# A Minibinder Against a Cupin Domain-Containing Protein

The target was a cupin domain-containing protein from a Candidatus Saccharibacteria bacterium.

Target sequence: MFEARDGYERSVLLTENDFKSDTKLQLMRLAPGQSIKPHHHNTRTECFRIVSAEGQIKINGDVVAQTENDVVLCEPGDVHEFINTSTKEALTVLVVLTNDPGNQDMIWEQ

Starting binder sequence: MREIFARLSPEEREALARHGAPMLRLALRAPLRRRRRRRGGGSSARRREDLEEIDLIAEAFEEVVRHGDDEEAWERFQRRLRRFQRRR

Computed backbone of the complex, before any changes:
């Protein structure tokens, strides 16, 4: 079940409670033309896999994934950004999060 | 029975096993590769043990997600993951 966030939707498939640790597995979905602004984490590690459509995942300014099944590792300190380049289809990304201390670990680059 | 099976279809569980397990492996390995500058080759038995443990964790995740209703296996997986993450 997808729940709205600022600029995207999220569906948590396996929660911290399911793992009994600071680990979670979720889907992230951006509507056509949406993006998530550059940000980084100080502690959290994330792994992304593009599940459907086309879009861009940028790490430190470089596009590192664009197509279905591309996998990206995002380590603490890596500035990353998501851009749905489609005008018609949603961009869906599977995300594994580890060592996640919570929402305070979101650091926007502005 | 575990509530996970009520939330996820068999197809979703297979996708998580097939795609999620390799992603979990990568995420758990990442801190070990970035840091811990170590001197000497062949060096850290602890690091080698950590890499082996990560492989076992990913394999266990794949199995518990596929086989769904084995609560004991899920608890073993959860304890193994938690123990590893607490040690770093």
């Amino acid at each position: 079940m997808f729940e709205a966030r600022d600029g995207y939707e999220r569906s948590v498939l396996l929660t911290e409670n399911d793992f009994k640790s600071d680990t979670k597995l979720q889907l992230m979905r951006l509507a056509p033309g949406q993006s998530i602004k550059p940000h980084h984490h100080n502690t959290r590690t994330e792994c992304f896999r593009i599940v459907s459509a086309e879009g861009q995942i940028k790490i430190n300014g470089d596009v590192v994934a664009q197509t279905e099944n591309d996998v990206v590792l995002c380590e603490p300190g890596d500035v990353h950004e998501f851009i749905n380049t489609s005008t018609k289809e949603a961009l869906t990304v599977l995300v594994v999060l580890t060592n996640d201390p919570g929402n305070q670990d979101m650091i926007w680059e502005q | 029975m575990r509530e996970i099976f009520a939330r996820l279809s068999p197809e979703e569980r297979e996708a998580l096993a097939r795609h999620g397990a390799p992603m979990l492996r990568l995420a758990l390995r990442a801190p070990l590769r970035r840091r811990r500058r170590r001197r000497g080759g062949g060096s850290s038995a602890r690091r080698r043990e950590d890499l082996e443990e990560i492989d076992l964790i990913a394999e266990a995740f794949e199995e518990v997600v596929r086989h769904g209703d084995d609560e004991e296996a899920w608890e073993r997986f959860q304890r193994r993951l938690r123990r590893f993450q607490r040690r770093r």

All structures and changes in binding were predicted by computation, and none was measured in the laboratory.

## Helix 3 and the hydrophobic surface

The first candidate carried tryptophan in place of Phe61 and asparagine in place of Gln85. Following these mutations, the target was predicted to be bound far worse than by the starting binder, which remained the working design. Phe61, in helix 3, had rested against target Leu14 and Phe19, whereas the larger tryptophan met Leu13 and Leu25 in a shifted pose. In helix 4, Gln85 had hydrogen-bonded to target Ser21 and Thr23, but the shorter asparagine only leaned on Lys20. Either change could have been responsible.

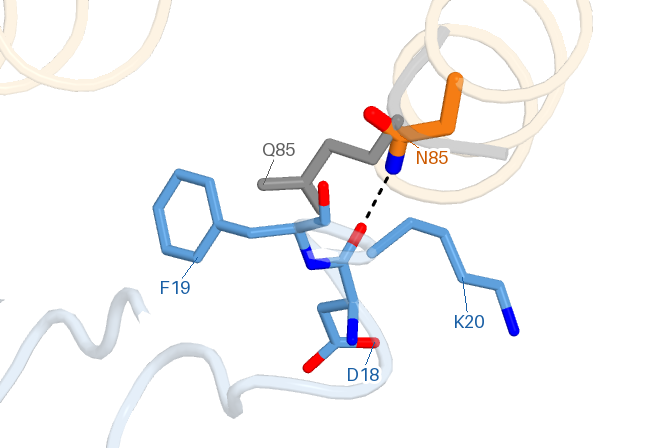
Asparagine in place of Gln85 near target Asp18, Phe19 and Lys20, with the old binder laid onto the new pose, the old side chain gray, the new one orange and target residues blue. Dashes in these pictures mark polar contacts in a single prediction; the text follows the consensus of the predictions, so the two can differ.

Tyrosine in place of Arg7 and isoleucine in place of Met23, compared with the working design, gave far worse computed binding. Arg7, in helix 1, had formed a salt bridge with target Asp18 and a hydrogen bond to the backbone of Leu13. Met23, in helix 2, had lain across the target's strands at Cys47, Phe48, Arg49, Leu94 and Val96. The candidate could not be placed reliably, so its contacts were unknown, although the lost charge and the stiff, branched isoleucine were both plausible causes.

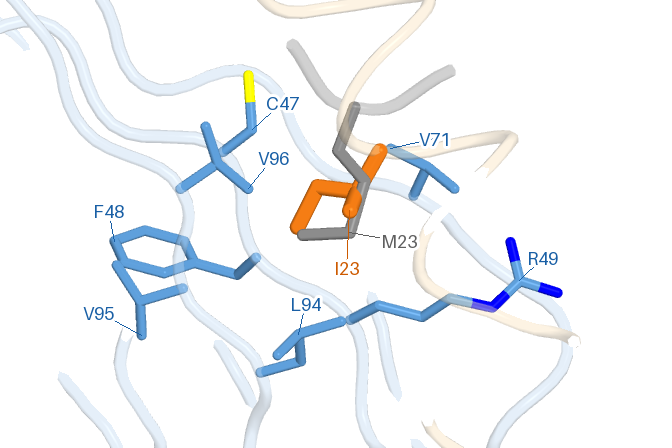
Isoleucine in place of Met23, with target residues including Cys47, Phe48, Leu94 and Val96.

As far as binding the target went, tyrosine in place of Leu28 with leucine in place of Phe61 was predicted to be highly detrimental. Tyr28, in helix 2, pressed against target Thr98, which Leu28 had only grazed. Leu61, however, gave up target Leu14 and Phe19 for a faint contact with Leu25. The pose shifted, and binder Ile4 and Arg7 lost their hold on target Asp18.

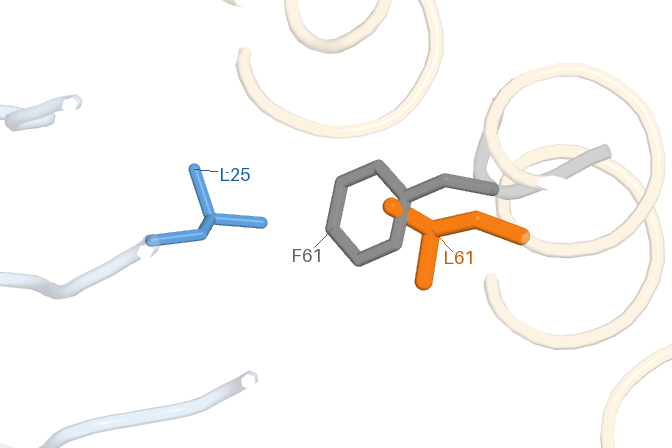
Leucine in place of Phe61 near target Leu25, with the old binder laid onto the new pose.

With valine in place of Phe61 and tyrosine in place of Gln78, the target was expected to be bound far worse than by the working design. Val61 scarcely reached target Leu14. Gln78, in helix 4, had hydrogen-bonded to the backbone of target Asp18 and touched Lys20, but tyrosine found no lasting partner. Every replacement of Phe61 had come with a shifted pose, suggesting that its ring helped seat the binder, although a second mutation was present each time.

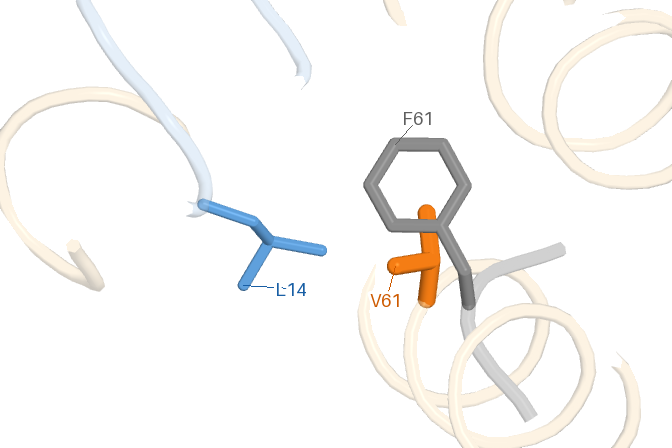
Valine in place of Phe61 near target Leu14, with the old binder laid onto the new pose.

## The amino terminus and helix 2

Glycine in place of Met1, set against the working design, gave better predicted binding, and this candidate became the working design. Neither residue, at the tip of the binder's first loop, made a stable contact with the target, so the contacts did not explain the gain.

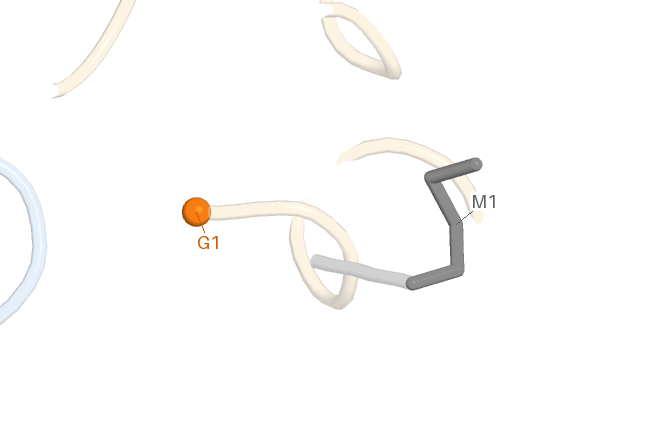
Glycine in place of Met1, with the old binder laid onto the new pose and no target residue close enough to draw.

For target binding, valine in place of Leu8 with proline in place of Gly20 was modelled as strongly detrimental. Leu8, in a loop, had lightly brushed target Leu13 and Leu14, as Gly20 had Leu25 and Val96. No trustworthy pose emerged for the candidate. Because proline lacks the backbone amide hydrogen that a helix uses, it may have distorted helix 2, though the valine could also have contributed.

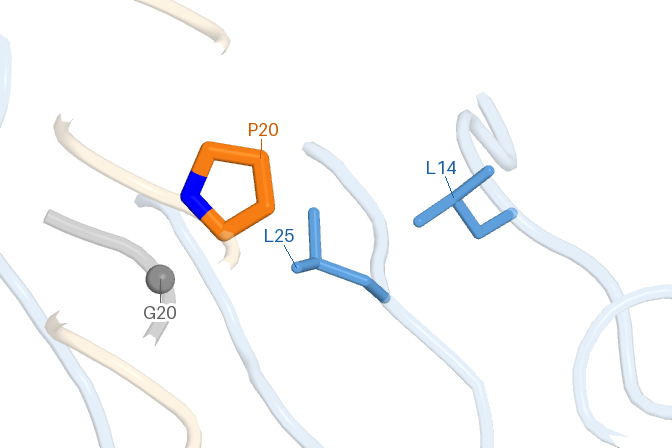
Proline in place of Gly20 near target Leu14 and Leu25, with the variant laid onto the earlier design's pose.

Following the introduction of phenylalanine in place of Leu24 and aspartate in place of Ala30, both in helix 2, predicted binding fell far below that of the working design. Leu24 had skimmed target Thr23, Val96 and Thr98, and the ring made firmer contact with Phe19 and Thr23. Ala30 had nestled against target Leu73 and Glu75, contacts that aspartate lost. A carboxylate probably suited neither that hydrophobic neighbour nor the acidic one, but its effect was not isolated.

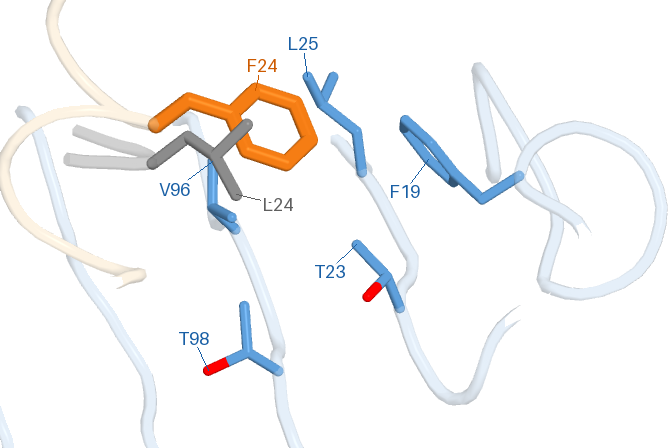
Phenylalanine in place of Leu24 among target Phe19, Thr23, Leu25, Val96 and Thr98.

Leucine in place of Phe5 and glutamate in place of Pro22 improved computed binding relative to the working design, and both were carried forward. Position 5, in helix 1, had no persistent target contact before or after. Pro22 had none either, but Glu22 formed a salt bridge with target Arg49. Elsewhere, binder Gly1 gained a backbone-to-backbone hydrogen bond with target Leu13, while binder Arg7 lost its salt bridge. The new charge pair and a more regular helix 2 offered a likely explanation, though Leu5 may have shared in the gain.

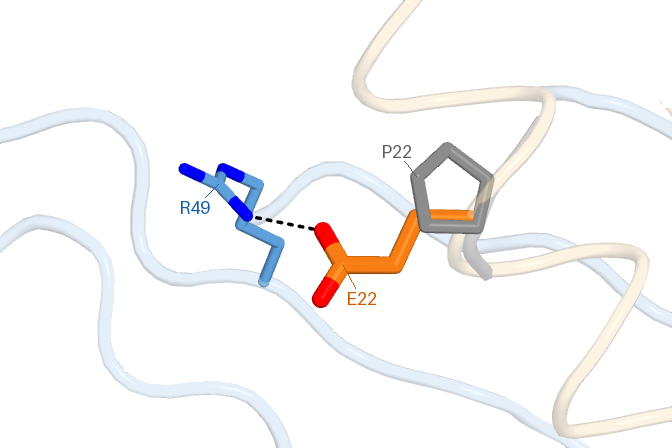
Glutamate in place of Pro22 beside target Arg49.

## Helix 4 and the strands around target Arg49

Where binding was concerned, aspartate in place of Gln78 with lysine in place of Arg82 was predicted to be very detrimental. Asp78 still touched target Lys20 but lost the contact with Phe19 and the hydrogen bond to the Asp18 backbone. Lys82 hydrogen-bonded to the backbone of target Lys20, a residue that Arg82 had hardly reached in the working design. Aspartate is shorter than glutamine and its charged side chain cannot donate a hydrogen bond, which may have outweighed that gain.

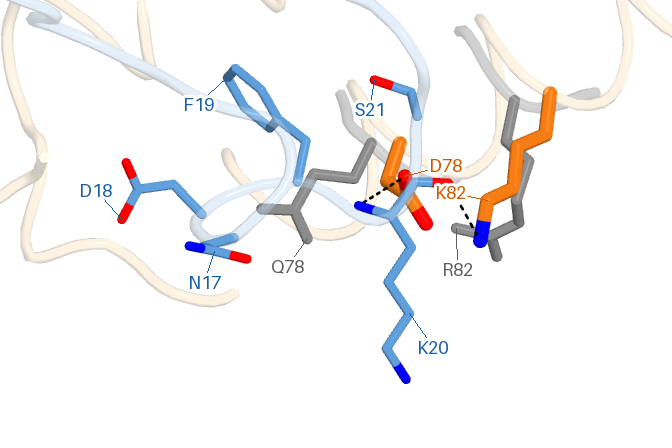
Aspartate in place of Gln78 and lysine in place of Arg82 along target Asn17 to Ser21.

With aspartate in place of Glu3 and leucine in place of Met23, the target was predicted to be bound about as well as by the working design, which was retained. Position 3, in helix 1, did not engage the target in either form. Leu23 kept the methionine's contacts and added target Val71, so this largely hydrophobic site appeared to accept either side chain.

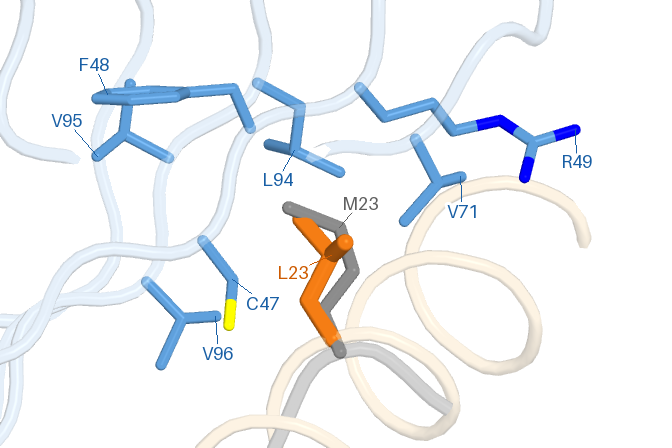
Leucine in place of Met23, with target residues including Cys47, Phe48, Val71 and Val96.

Aspartate in place of His19, again with leucine in place of Met23, came out roughly equivalent to the working design in modelled binding and was not adopted. Leu23 behaved as before. In helix 2, His19 had hydrogen-bonded to target Arg49, and Asp19 made a salt bridge with it instead, apparently trading one polar interaction for another of similar worth.

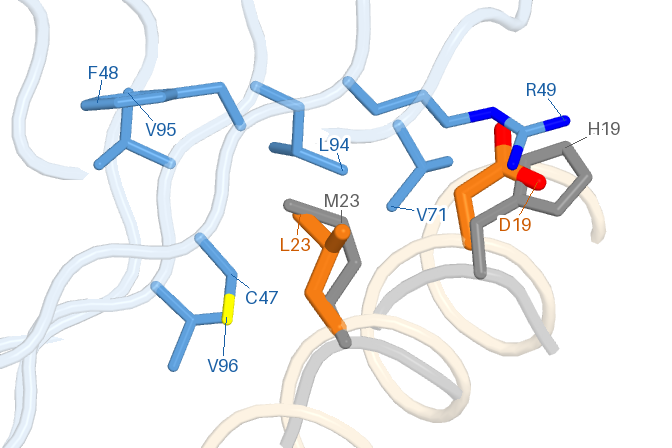
Aspartate in place of His19 and leucine in place of Met23, with target residues including Arg49, Val71 and Leu94.

In terms of predicted binding, methionine in place of Gly1 with phenylalanine in place of Leu81 was detrimental. Met1 lost the backbone hydrogen bond to target Leu13. Phe81, in helix 4, kept the leucine's contacts with target Phe19 and Ser21 and also reached Thr23, but binder Gln85 lost its hydrogen bond to that threonine. The ring may have crowded the glutamine, although undoing the earlier gain at position 1 might have been enough.

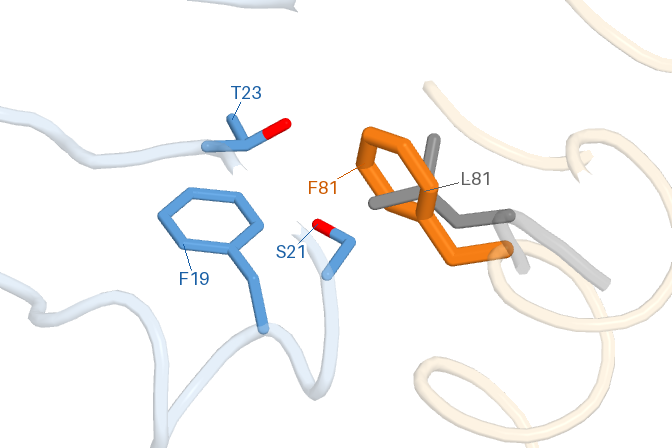
Phenylalanine in place of Leu81 beside target Phe19, Ser21 and Thr23.

After arginine was put in place of Glu72, the target was expected to be bound about as well as before, and the working design stood. Neither side chain at this helix 4 position held on to the target, which probably explained why reversing the charge mattered so little.

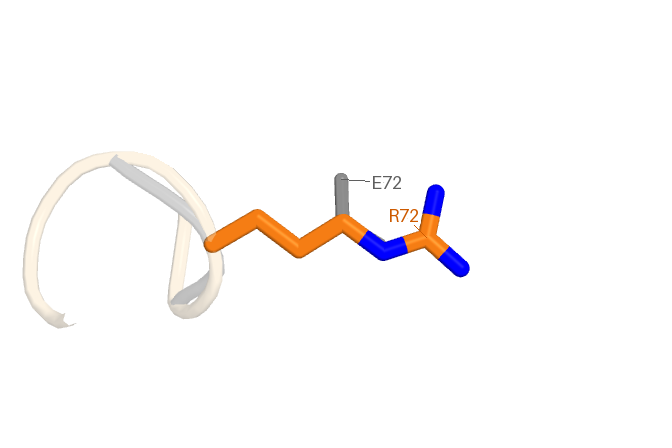
Arginine in place of Glu72, with no target residue close enough to draw.

Leucine in place of Met23 with valine in place of Pro31 surpassed the working design in computed binding, and both mutations were kept. Leu23 again added target Val71. Pro31 had only brushed target Asn99, and Val31 lay just as loosely near Thr45, Thr98 and Asn99. Elsewhere, binder Arg34 met target Pro76, and binder Gln85 gained a hydrogen bond to target Thr98. Since earlier candidates with Leu23 had been neutral, removing proline from helix 2 seemed the likelier cause, though it was never tried alone.

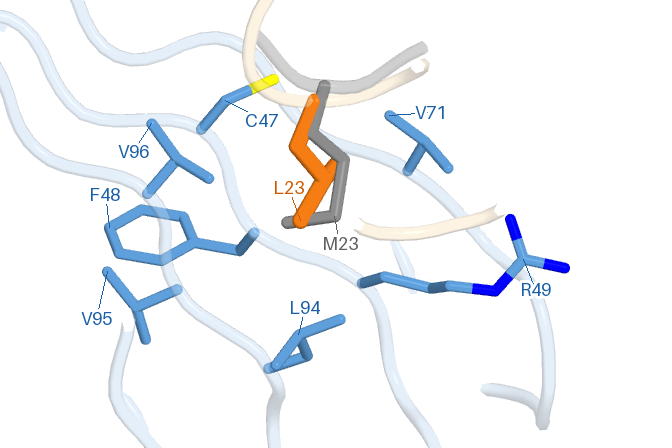
Leucine in place of Met23, with target residues including Cys47, Val71, Leu94 and Val96.

## Around target Leu13, Asp18 and Thr98

As for binding the target, methionine in place of Gly1 with proline in place of Glu22 was predicted to be severely detrimental. Met1 only grazed target Leu13 and Leu14, without the glycine's backbone hydrogen bond, and Pro22 kept a mere trace of contact with target Arg49 where the salt bridge had been. The binder took a different pose. These reversions supported the value of the earlier mutations without separating their shares.

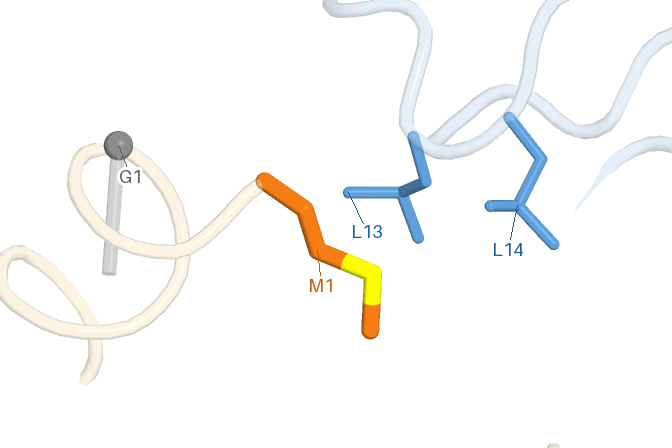
Methionine in place of Gly1 near target Leu13 and Leu14, with the old binder laid onto the new pose.

With glutamate in place of Gln78, the target was predicted to be bound worse than by the working design. Glu78 lay against target Phe19 and hydrogen-bonded to Ser21, giving up the Lys20 contact and the bond to the Asp18 backbone. Binder Gly1 also lost its bond to target Leu13. Because the two side chains are nearly the same size, this single mutation pointed to a preference for glutamine's neutral, hydrogen-donating amide. Tyrosine and aspartate had lost the same bond to Asp18.

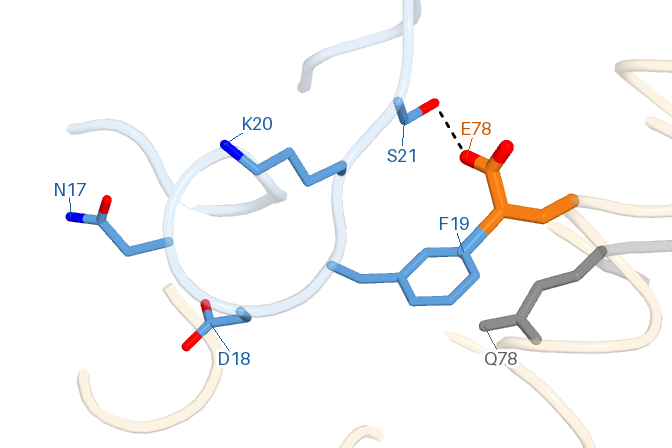
Glutamate in place of Gln78 along target Asn17 to Ser21.

Alanine in place of Val31 roughly matched the working design in computed binding, and valine stayed. The light contacts with target Thr45, Thr98 and Asn99 vanished at no evident cost, consistent with the idea that the absence of proline mattered more here than the valine side chain.

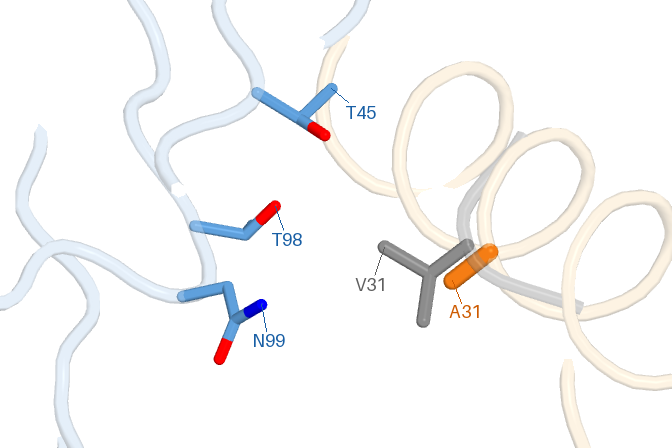
Alanine in place of Val31 near target Thr45, Thr98 and Asn99.

As far as predicted binding went, arginine in place of Gly1 with methionine in place of Gly20 was detrimental. Arg1 exchanged the backbone bond with target Leu13 for a glancing contact with Asp18. Gly20 had sat loosely by target Leu25, Leu94 and Val96, whereas Met20 pressed on Leu13 and Leu25, and binder Leu16 lost its own contact with Leu25. The methionine may have displaced its neighbour, but the change at position 1 could equally have caused the decline.

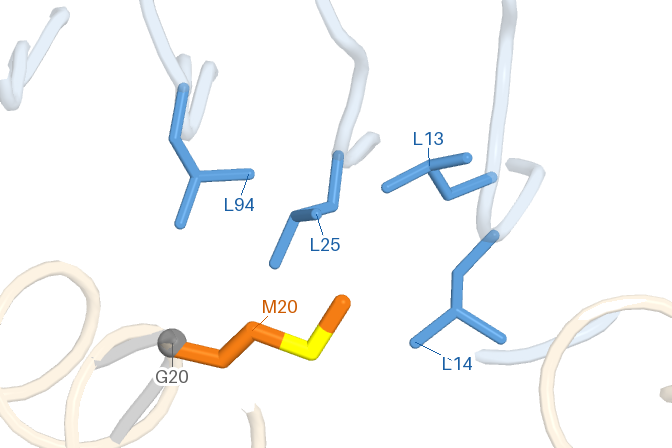
Methionine in place of Gly20 among target Leu13, Leu14, Leu25 and Leu94.

## The interface as a whole

The best design carried glycine in place of Met1, leucine in place of Phe5, glutamate in place of Pro22, leucine in place of Met23 and valine in place of Pro31. It was predicted to bind far better than the starting binder, and its interface was modelled with confidence.

Final binder sequence: GREILARLSPEEREALARHGAELLRLALRAVLRRRRRRRGGGSSARRREDLEEIDLIAEAFEEVVRHGDDEEAWERFQRRLRRFQRRR

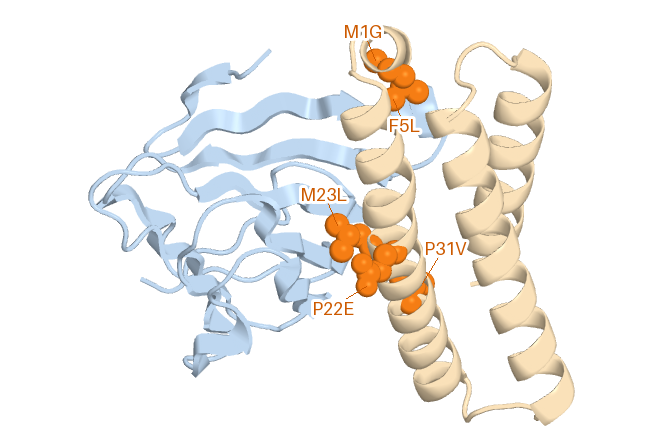
The whole final complex, with the target pale blue, the binder pale orange and the side chains that differ from the start as orange spheres.

The predictions favored a binder that laid a hydrophobic face of helix 2 across the target's strands. Leucine or methionine at position 23 covered the patch around target Cys47, Phe48, Leu94 and Val96, flanked by binder Leu16, Leu24 and Leu26, with a small alanine at position 30 against target Leu73 and Glu75. Target Arg49 was well served by glutamate at binder position 22 and histidine or aspartate at position 19. Binder Phe61, Phe77 and Leu81 gathered around target Phe19. Hydrogen bonds completed the interface, from binder Gly1 to the backbone of target Leu13, from binder Gln78 to the backbone of target Asp18, and from binder Gln85 to target Ser21, Thr23 and Thr98.

The clearest things to avoid, each isolated by a single mutation, were methionine at position 1 and glutamate at position 78. On the weaker evidence of paired mutations, the predictions also disfavored proline within helix 2, isoleucine at position 23, aspartate at position 30, and side chains larger or smaller than phenylalanine at position 61.